The starting design is a 75-residue minibinder that lays two helices against bacterial 50S ribosomal protein L13.

Target: MTEKRTHIVDAGGKRLGRVASQVAYVLLGKDRTDFSKNTVSNVSVVVENVNDLNISEKKRATKIYDRYSGFHGGRKEESLGELIAKKGVSEALKKAVYNMLPANRLRKNRMKNLIIK

Starting binder: SLEELDAIMDSMEAQLKIDFSILDDLAAADPDSDEARAMRDRIQEIFDKLEPIENIYNAMEEAAEASGEGGHHHH

This is the structural model for those sequences.
Amino acid sequence: MTEKRTHIVDAGGKRLGRVASQVAYVLLGKDRTDFSKNTVSNVSVVVENVNDLNISEKKRATKIYDRYSGFHGGRKEESLGELIAKKGVSEALKKAVYNMLPANRLRKNRMKNLIIK
Amino acid sequence: SLEELDAIMDSMEAQLKIDFSILDDLAAADPDSDEARAMRDRIQEIFDKLEPIENIYNAMEEAAEASGEGGHHHH
């Protein structure tokens, strides 16, 4: 059994969407000729400097996530800015990557290979 | 302008998603094909090209933040 490969992504000064795309690309193994849609790639993706991601004030205000709908009490929607304030930039990156991975039985396991520092 | 750079980078990120889908199709047929390799190179090129644009955007945003005290309008 070969050791799991490590891919490091420096998030410093980069856009959230580009980093998420890069992470998803590597998590899926698409950057390699031996990738398979039906298996979790033997890779760890380590994202460094996540708190230095460039997320504009405009994007923090305009990107909206649905929290639970049809309910009472305050907003049923959460902005990217609110998500970051509540759960941190790391959670915002995880959510972006999760939404870029295919919605299949492997997605949660692929997310286990994402390490955010 | 910041708006123009933001739109360019959004377009490049959208192109990445399209190219990911194309690569999926190419690799399903033959993961080692010249076509799949060329698509991987194109995807890497897009990532590489984003970095200098991001650097320019960040520098302009920092400059605008430093001068925003004067009440200059944006439009």

Acidic residues on both binder helices gather around the target's Arg15 and Arg18, while the binder's Phe20, Ile43 and Phe47 rest against the target's Tyr25. All structures and effects on binding here are computed predictions, and none has been measured. Each trial mutates the template, meaning the best binder so far, and the contact partners named are always target residues.

The first trial puts aspartate in place of Leu50, which packs on Arg18, and tyrosine in place of Glu61, which grazes Asn54. Introduce these and you get a steep decline in predicted binding. No reliable pose emerges, so the contacts cannot tell us why.

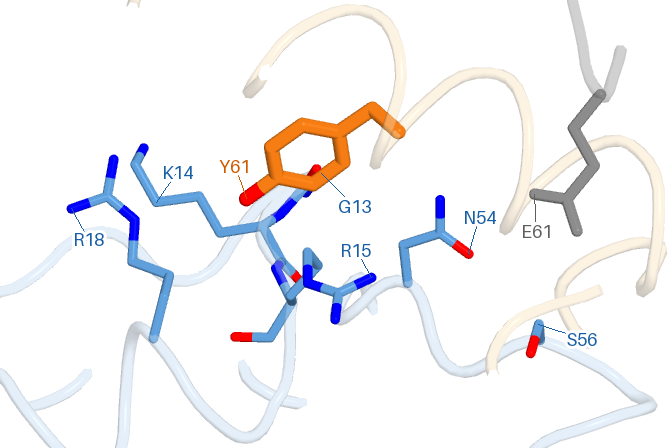
Tyrosine in place of Glu61, overlaid on the template's pose near the target's Asn54 and Ser56, with the old side chain gray, the new one orange and target residues blue. These views use one predicted model apiece and draw its polar contacts as dashes; a bond that most other predictions lack is treated as absent in the text.

Next come glutamate in place of Asp24, phenylalanine in place of Arg40 and glutamate in place of Gln44. Asp24 pairs with Lys30, Arg40 hydrogen-bonds to the backbone of Lys30 and Arg32, and Gln44 has no steady partner. In predicted binding, the trio improves on the template and replaces it. The pose shifts: Glu24 reaches Leu28, Pro102, Asn104 and Arg110, Phe40 packs among Tyr25, Lys30, Arg32 and Phe35, and Glu44 hydrogen-bonds to Tyr25. The binder's Glu3 and Asp6 also gain salt bridges to Lys58 and Lys59. The new polar contacts may help, though no single mutation can be credited.

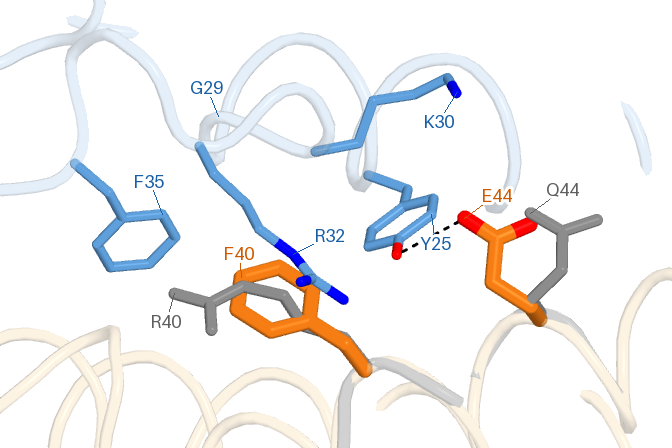
Phenylalanine in place of Arg40 and glutamate in place of Gln44, superposed near the target's Tyr25, Lys30, Arg32 and Phe35.

The third trial has tyrosine in place of both Glu13 and Glu54, which form salt bridges with Arg15 and Arg18 respectively. Modelled binding is greatly diminished, and no dependable pose remains. Removing two carboxylates from such a basic patch is a plausible cause.

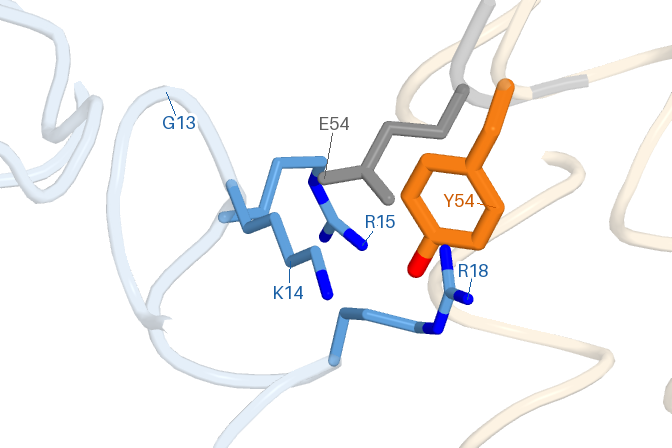
Tyrosine in place of Glu54, overlaid on the template's pose beside the target's Arg15 and Arg18.

Now take aspartate in place of Glu3, which pairs with Lys58, and arginine in place of Asn58, which hydrogen-bonds to Asn54. The pair is expected to leave the binder holding the target more tightly, and is carried forward. Asp3 keeps the salt bridge, and Arg58 bonds to the backbone of Gly13. A long hydrogen-bond donor may suit that loop, but either mutation could be responsible.

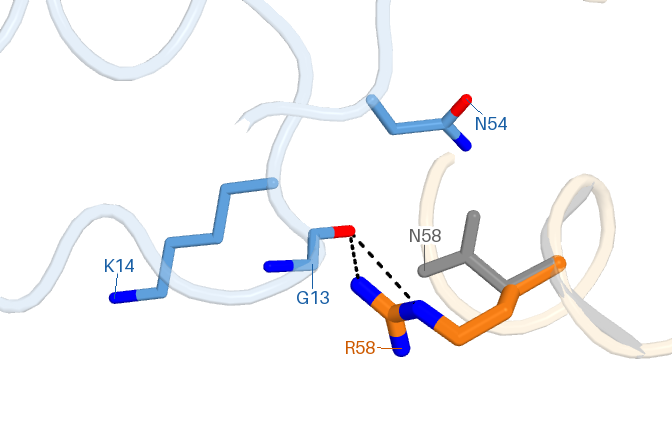
Arginine in place of Asn58, with the target's Gly13, Lys14 and Asn54.

The fifth trial puts leucine in place of Phe20, which lies against Ala24, Tyr25, Leu28 and Met100. Make this swap and you get essentially no shift in computed binding, so the template stays. Leucine still covers Tyr25 and Leu28, apparently enough of this hydrophobic patch.

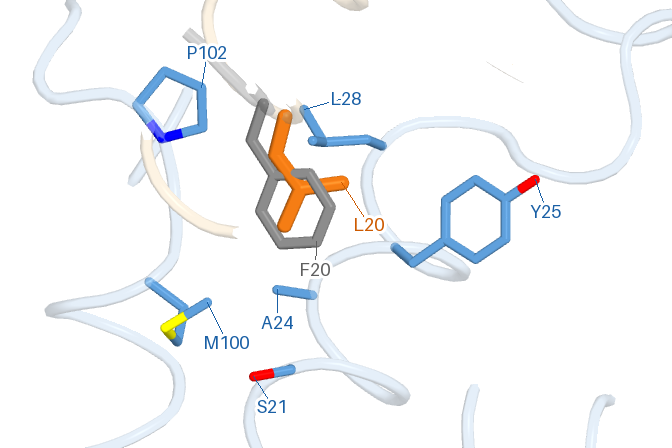
Leucine in place of Phe20, facing the target's Ala24, Tyr25, Leu28 and Met100.

Then comes leucine in place of the binder's Ser21, which brushes Pro102, with tryptophan in place of Glu24, the partner of Asn104 and Arg110. For predicted binding, this is a long step backward, and the binder finds no convincing pose. Tryptophan cannot make the salt bridge, and either larger side chain might crowd the loop around Pro102.

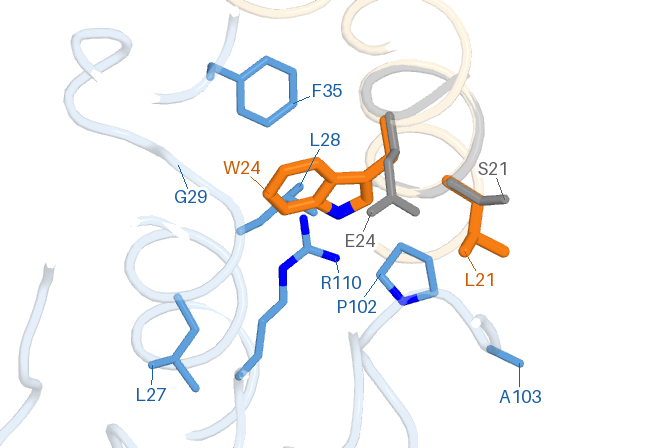
Tryptophan in place of Glu24 and leucine in place of Ser21, overlaid on the template's pose near the target's Leu28, Pro102 and Arg110.

The seventh trial tests leucine in place of Asp3, the partner of Lys58. Modelled binding is preserved, and the template stands. Leucine packs against the lysine, which suggests that this salt bridge is dispensable.

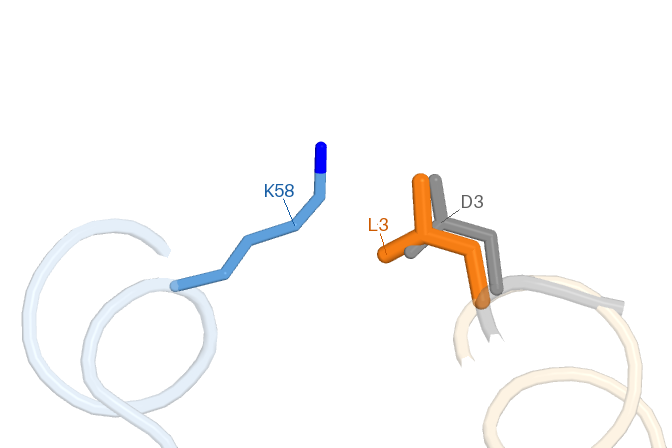
Leucine in place of Asp3, beside the target's Lys58.

Tyrosine in place of Glu61 returns alone, with the glutamate now hydrogen-bonded to Asn54. The binder is predicted to hold about as tightly, and the mutation is not kept. The ring packs on Asn54 instead. That casts suspicion on Asp50 in the first trial, although the template has changed since.

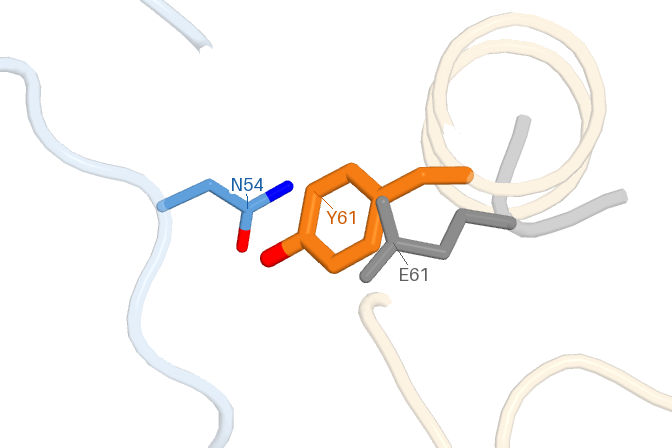
Tyrosine in place of Glu61, beside the target's Asn54.

The ninth trial combines glutamine in place of Asp6, glycine in place of Ala27 and leucine in place of Ile43. Asp6 bridges Arg15 and Lys59, Ala27 packs on Phe35, and Ile43 on Tyr25. Bring these in and you get a large drop in predicted binding. Leu43 still meets Tyr25, but Gln6 and Gly27 hardly reach the target. The lost salt bridges are a likely cost, and glycine may also loosen the helix.

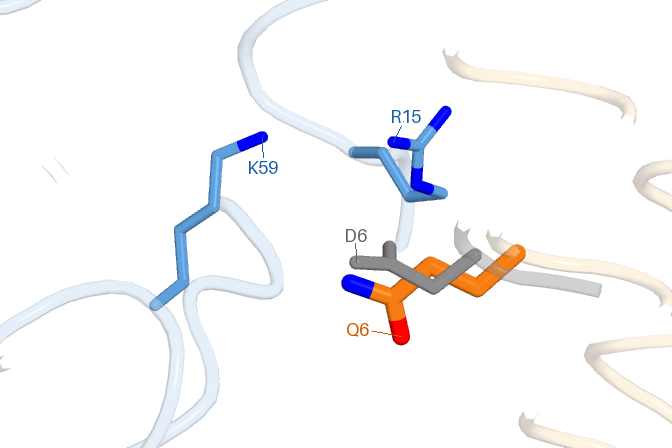
Glutamine in place of Asp6, with the target's Arg15 and Lys59.

Next we have leucine in place of Asp3, lysine in place of Asp10 and glutamine in place of Glu51. Asp3 pairs with Lys58, Asp10 with Arg15 and Lys59, and Glu51 skims Arg18. In computed binding, this falls far behind the template, with no trustworthy pose. Since Leu3 is tolerated alone, I suspect Lys10, which would set a positive charge against two others.

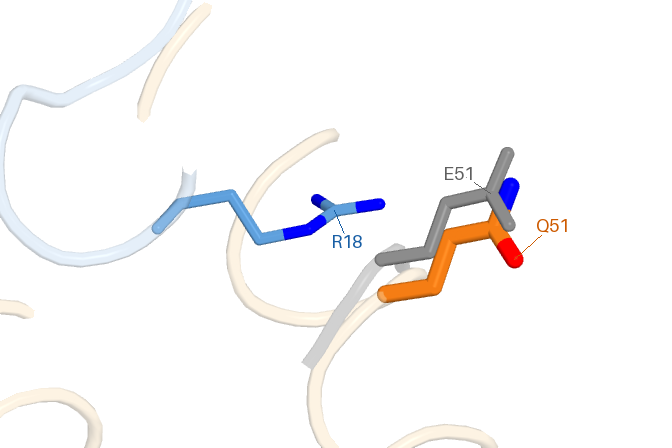
Glutamine in place of Glu51, overlaid on the template's pose beside the target's Arg18.

The eleventh trial puts arginine back in place of Phe40, which packs on Tyr25, Arg32 and Phe35. Predicted binding is enhanced, and this becomes the template. Arg40 hydrogen-bonds to the backbone of Gly29 and Lys30, and the binder's Asp32 gains a salt bridge to the target's Arg32. This loop seems to prefer a donor to a ring, so the second trial's gain probably came from its glutamates.

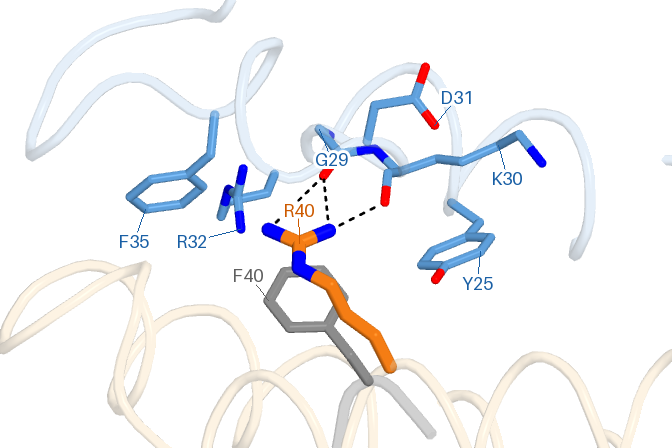
Arginine in place of Phe40, with the target's Gly29, Lys30, Arg32 and Phe35.

Now consider tyrosine in place of Arg58, which bonds to the Gly13 backbone. This is expected to leave the binder holding less tightly. Tyrosine bonds to the backbone of Arg15 instead, while the binder's Glu54 loses its own hydrogen bond there, so the ring may be displacing a useful contact.

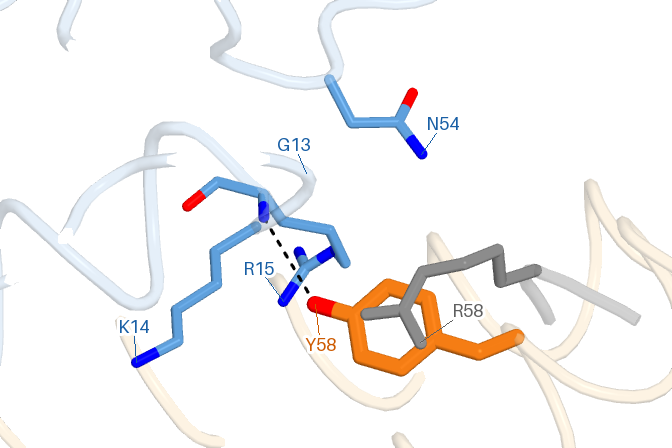
Tyrosine in place of Arg58, near the target's Gly13, Lys14 and Arg15.

The thirteenth trial pairs glutamate in place of Asp6, the partner of Arg15 and Lys59, with asparagine in place of Glu54, which holds the Arg15 backbone and the Arg18 side chain. Introduce both and modelled binding falls sharply, with no credible pose. Position 6 keeps its charge, so the shorter, neutral Asn54 on the binder is the likelier cause.

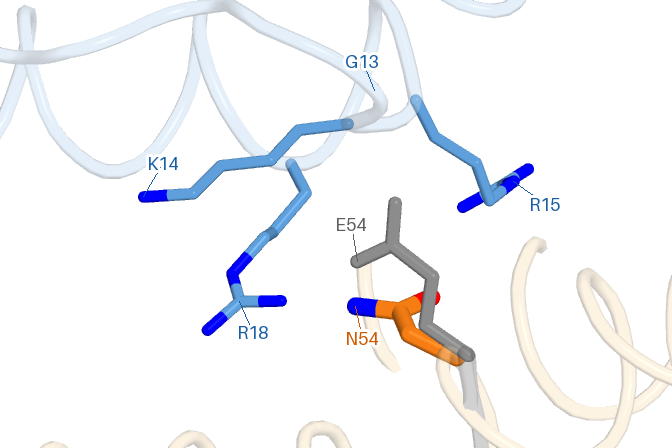
Asparagine in place of Glu54, overlaid on the template's pose near the target's Lys14, Arg15 and Arg18.

Then come tyrosine in place of Phe20, on the hydrophobic patch, and glutamine in place of Glu44, which hydrogen-bonds to Tyr25. In predicted binding, this is a step down from the template. Tyr20 keeps most of the packing and bonds to the backbone of Ser21, but Gln44 has no lasting contact. The cost could be that lost hydrogen bond or a poorly accommodated hydroxyl.

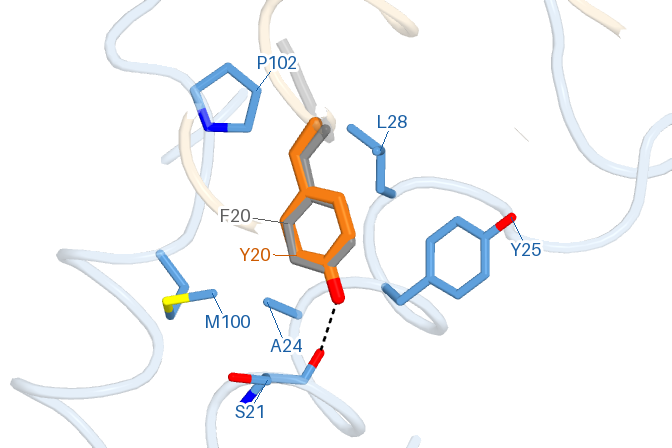
Tyrosine in place of Phe20, among the target's Ser21, Tyr25, Leu28 and Met100.

The fifteenth trial has leucine in place of Glu51, which packs on Arg18, and aspartate in place of Glu61, which bonds to Asn54. Computed binding is maintained, and the template is unchanged. Both contacts fade while the binder's Leu50 settles against Arg18, so the two glutamates look peripheral.

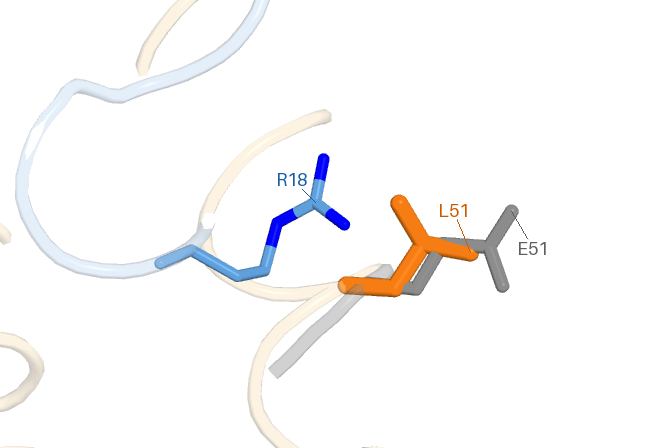
Leucine in place of Glu51, beside the target's Arg18.

Next is proline in place of Glu61, again the partner of Asn54. The binder is predicted to grip less tightly. Proline makes no steady contact, but neither does the tolerated aspartate, so distortion of the second helix is the better explanation.

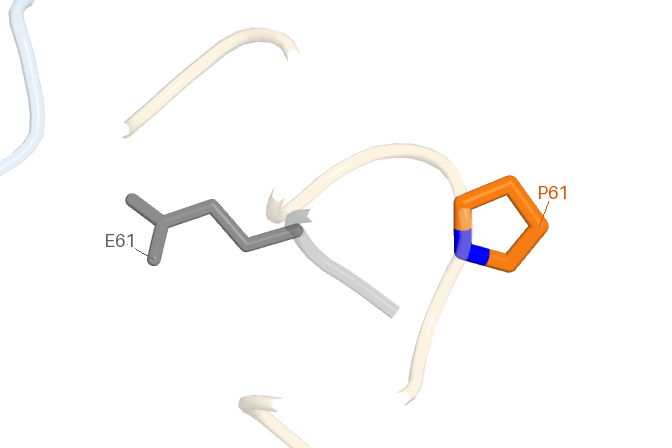
Proline in place of Glu61 in superposed binders, with no target residue near enough to draw.

The seventeenth trial puts threonine in place of Ile53, which has no regular partner, and lysine in place of Arg58, which bonds to the Gly13 backbone. Make both mutations and you get an improvement in predicted binding, and a new template. Lysine keeps that bond and threonine stays clear of the target. Elsewhere the binder's Asp6 and Glu13 add contacts with Arg15, and Leu50 packs on Arg18. A subtle reseating may be at work, but the mutated residues' own contacts do not explain the gain.

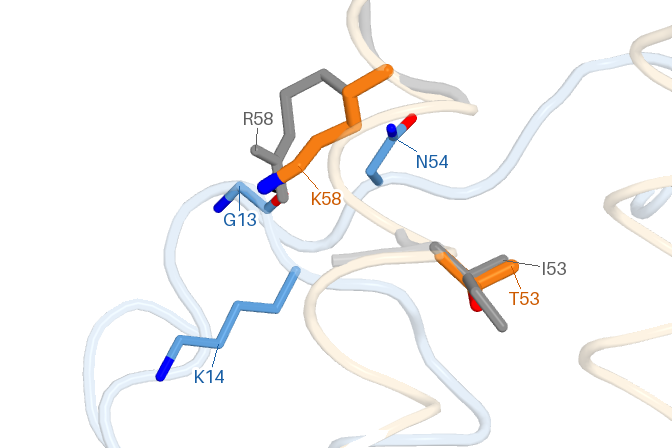
Lysine in place of Arg58 and threonine in place of Ile53, with the target's Gly13, Lys14 and Asn54.

Then we have proline in place of Met9, which packs on Arg15. For modelled binding, this is a major setback. The binder adopts a different pose, and Pro9 has no stable contact. Proline probably disrupts the very stretch of helix that presents acids to Arg15.

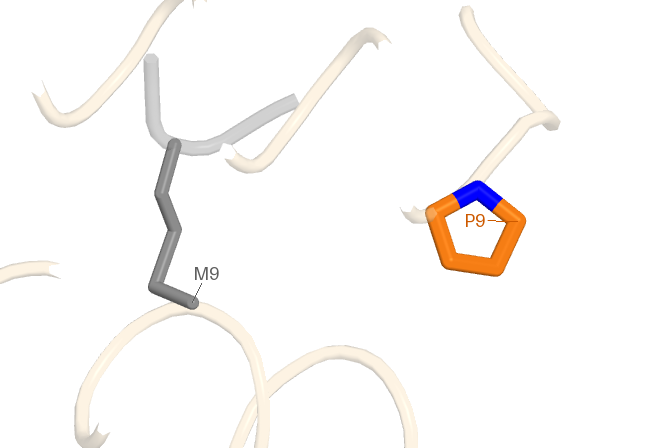
Proline in place of Met9 in superposed binders, with no target residue close enough to show.

The best design overall is the one from the seventeenth trial, with a confidently modelled interface and far better predicted binding than the start. It carries Asp3, Glu24, Glu44, Thr53 and Lys58, with the original Arg40 restored.

Final binder: SLDELDAIMDSMEAQLKIDFSILEDLAAADPDSDEARAMRDRIEEIFDKLEPTENIYKAMEEAAEASGEGGHHHH

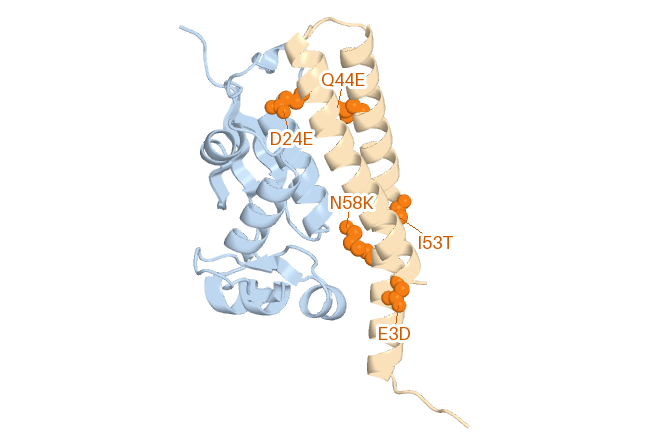
The final complex, with the target pale blue, the binder pale orange and side chains that differ from the start as orange spheres.

For this target, the predictions favor acids at binder positions 6, 10, 13 and 54, facing Arg15, Arg18 and Lys59. They also favor glutamate at 24, reaching Asn104 and Arg110, and at 44, bonding to Tyr25. These preferences are inferred from combined mutations. Hydrophobic side chains at 20, 43 and 47 cover the surface around Tyr25, with phenylalanine or leucine serving at 20, and Leu50 rests on Arg18. Long basic donors suit the target's loop backbones: arginine at 40, and lysine or arginine at 58. Positions 3, 51 and 61 are more forgiving. The predictions argue against stripping or reversing the central negative charges, adding bulk at 21 and 24 together, placing aromatic rings at 40 or 58, and putting proline in either helix.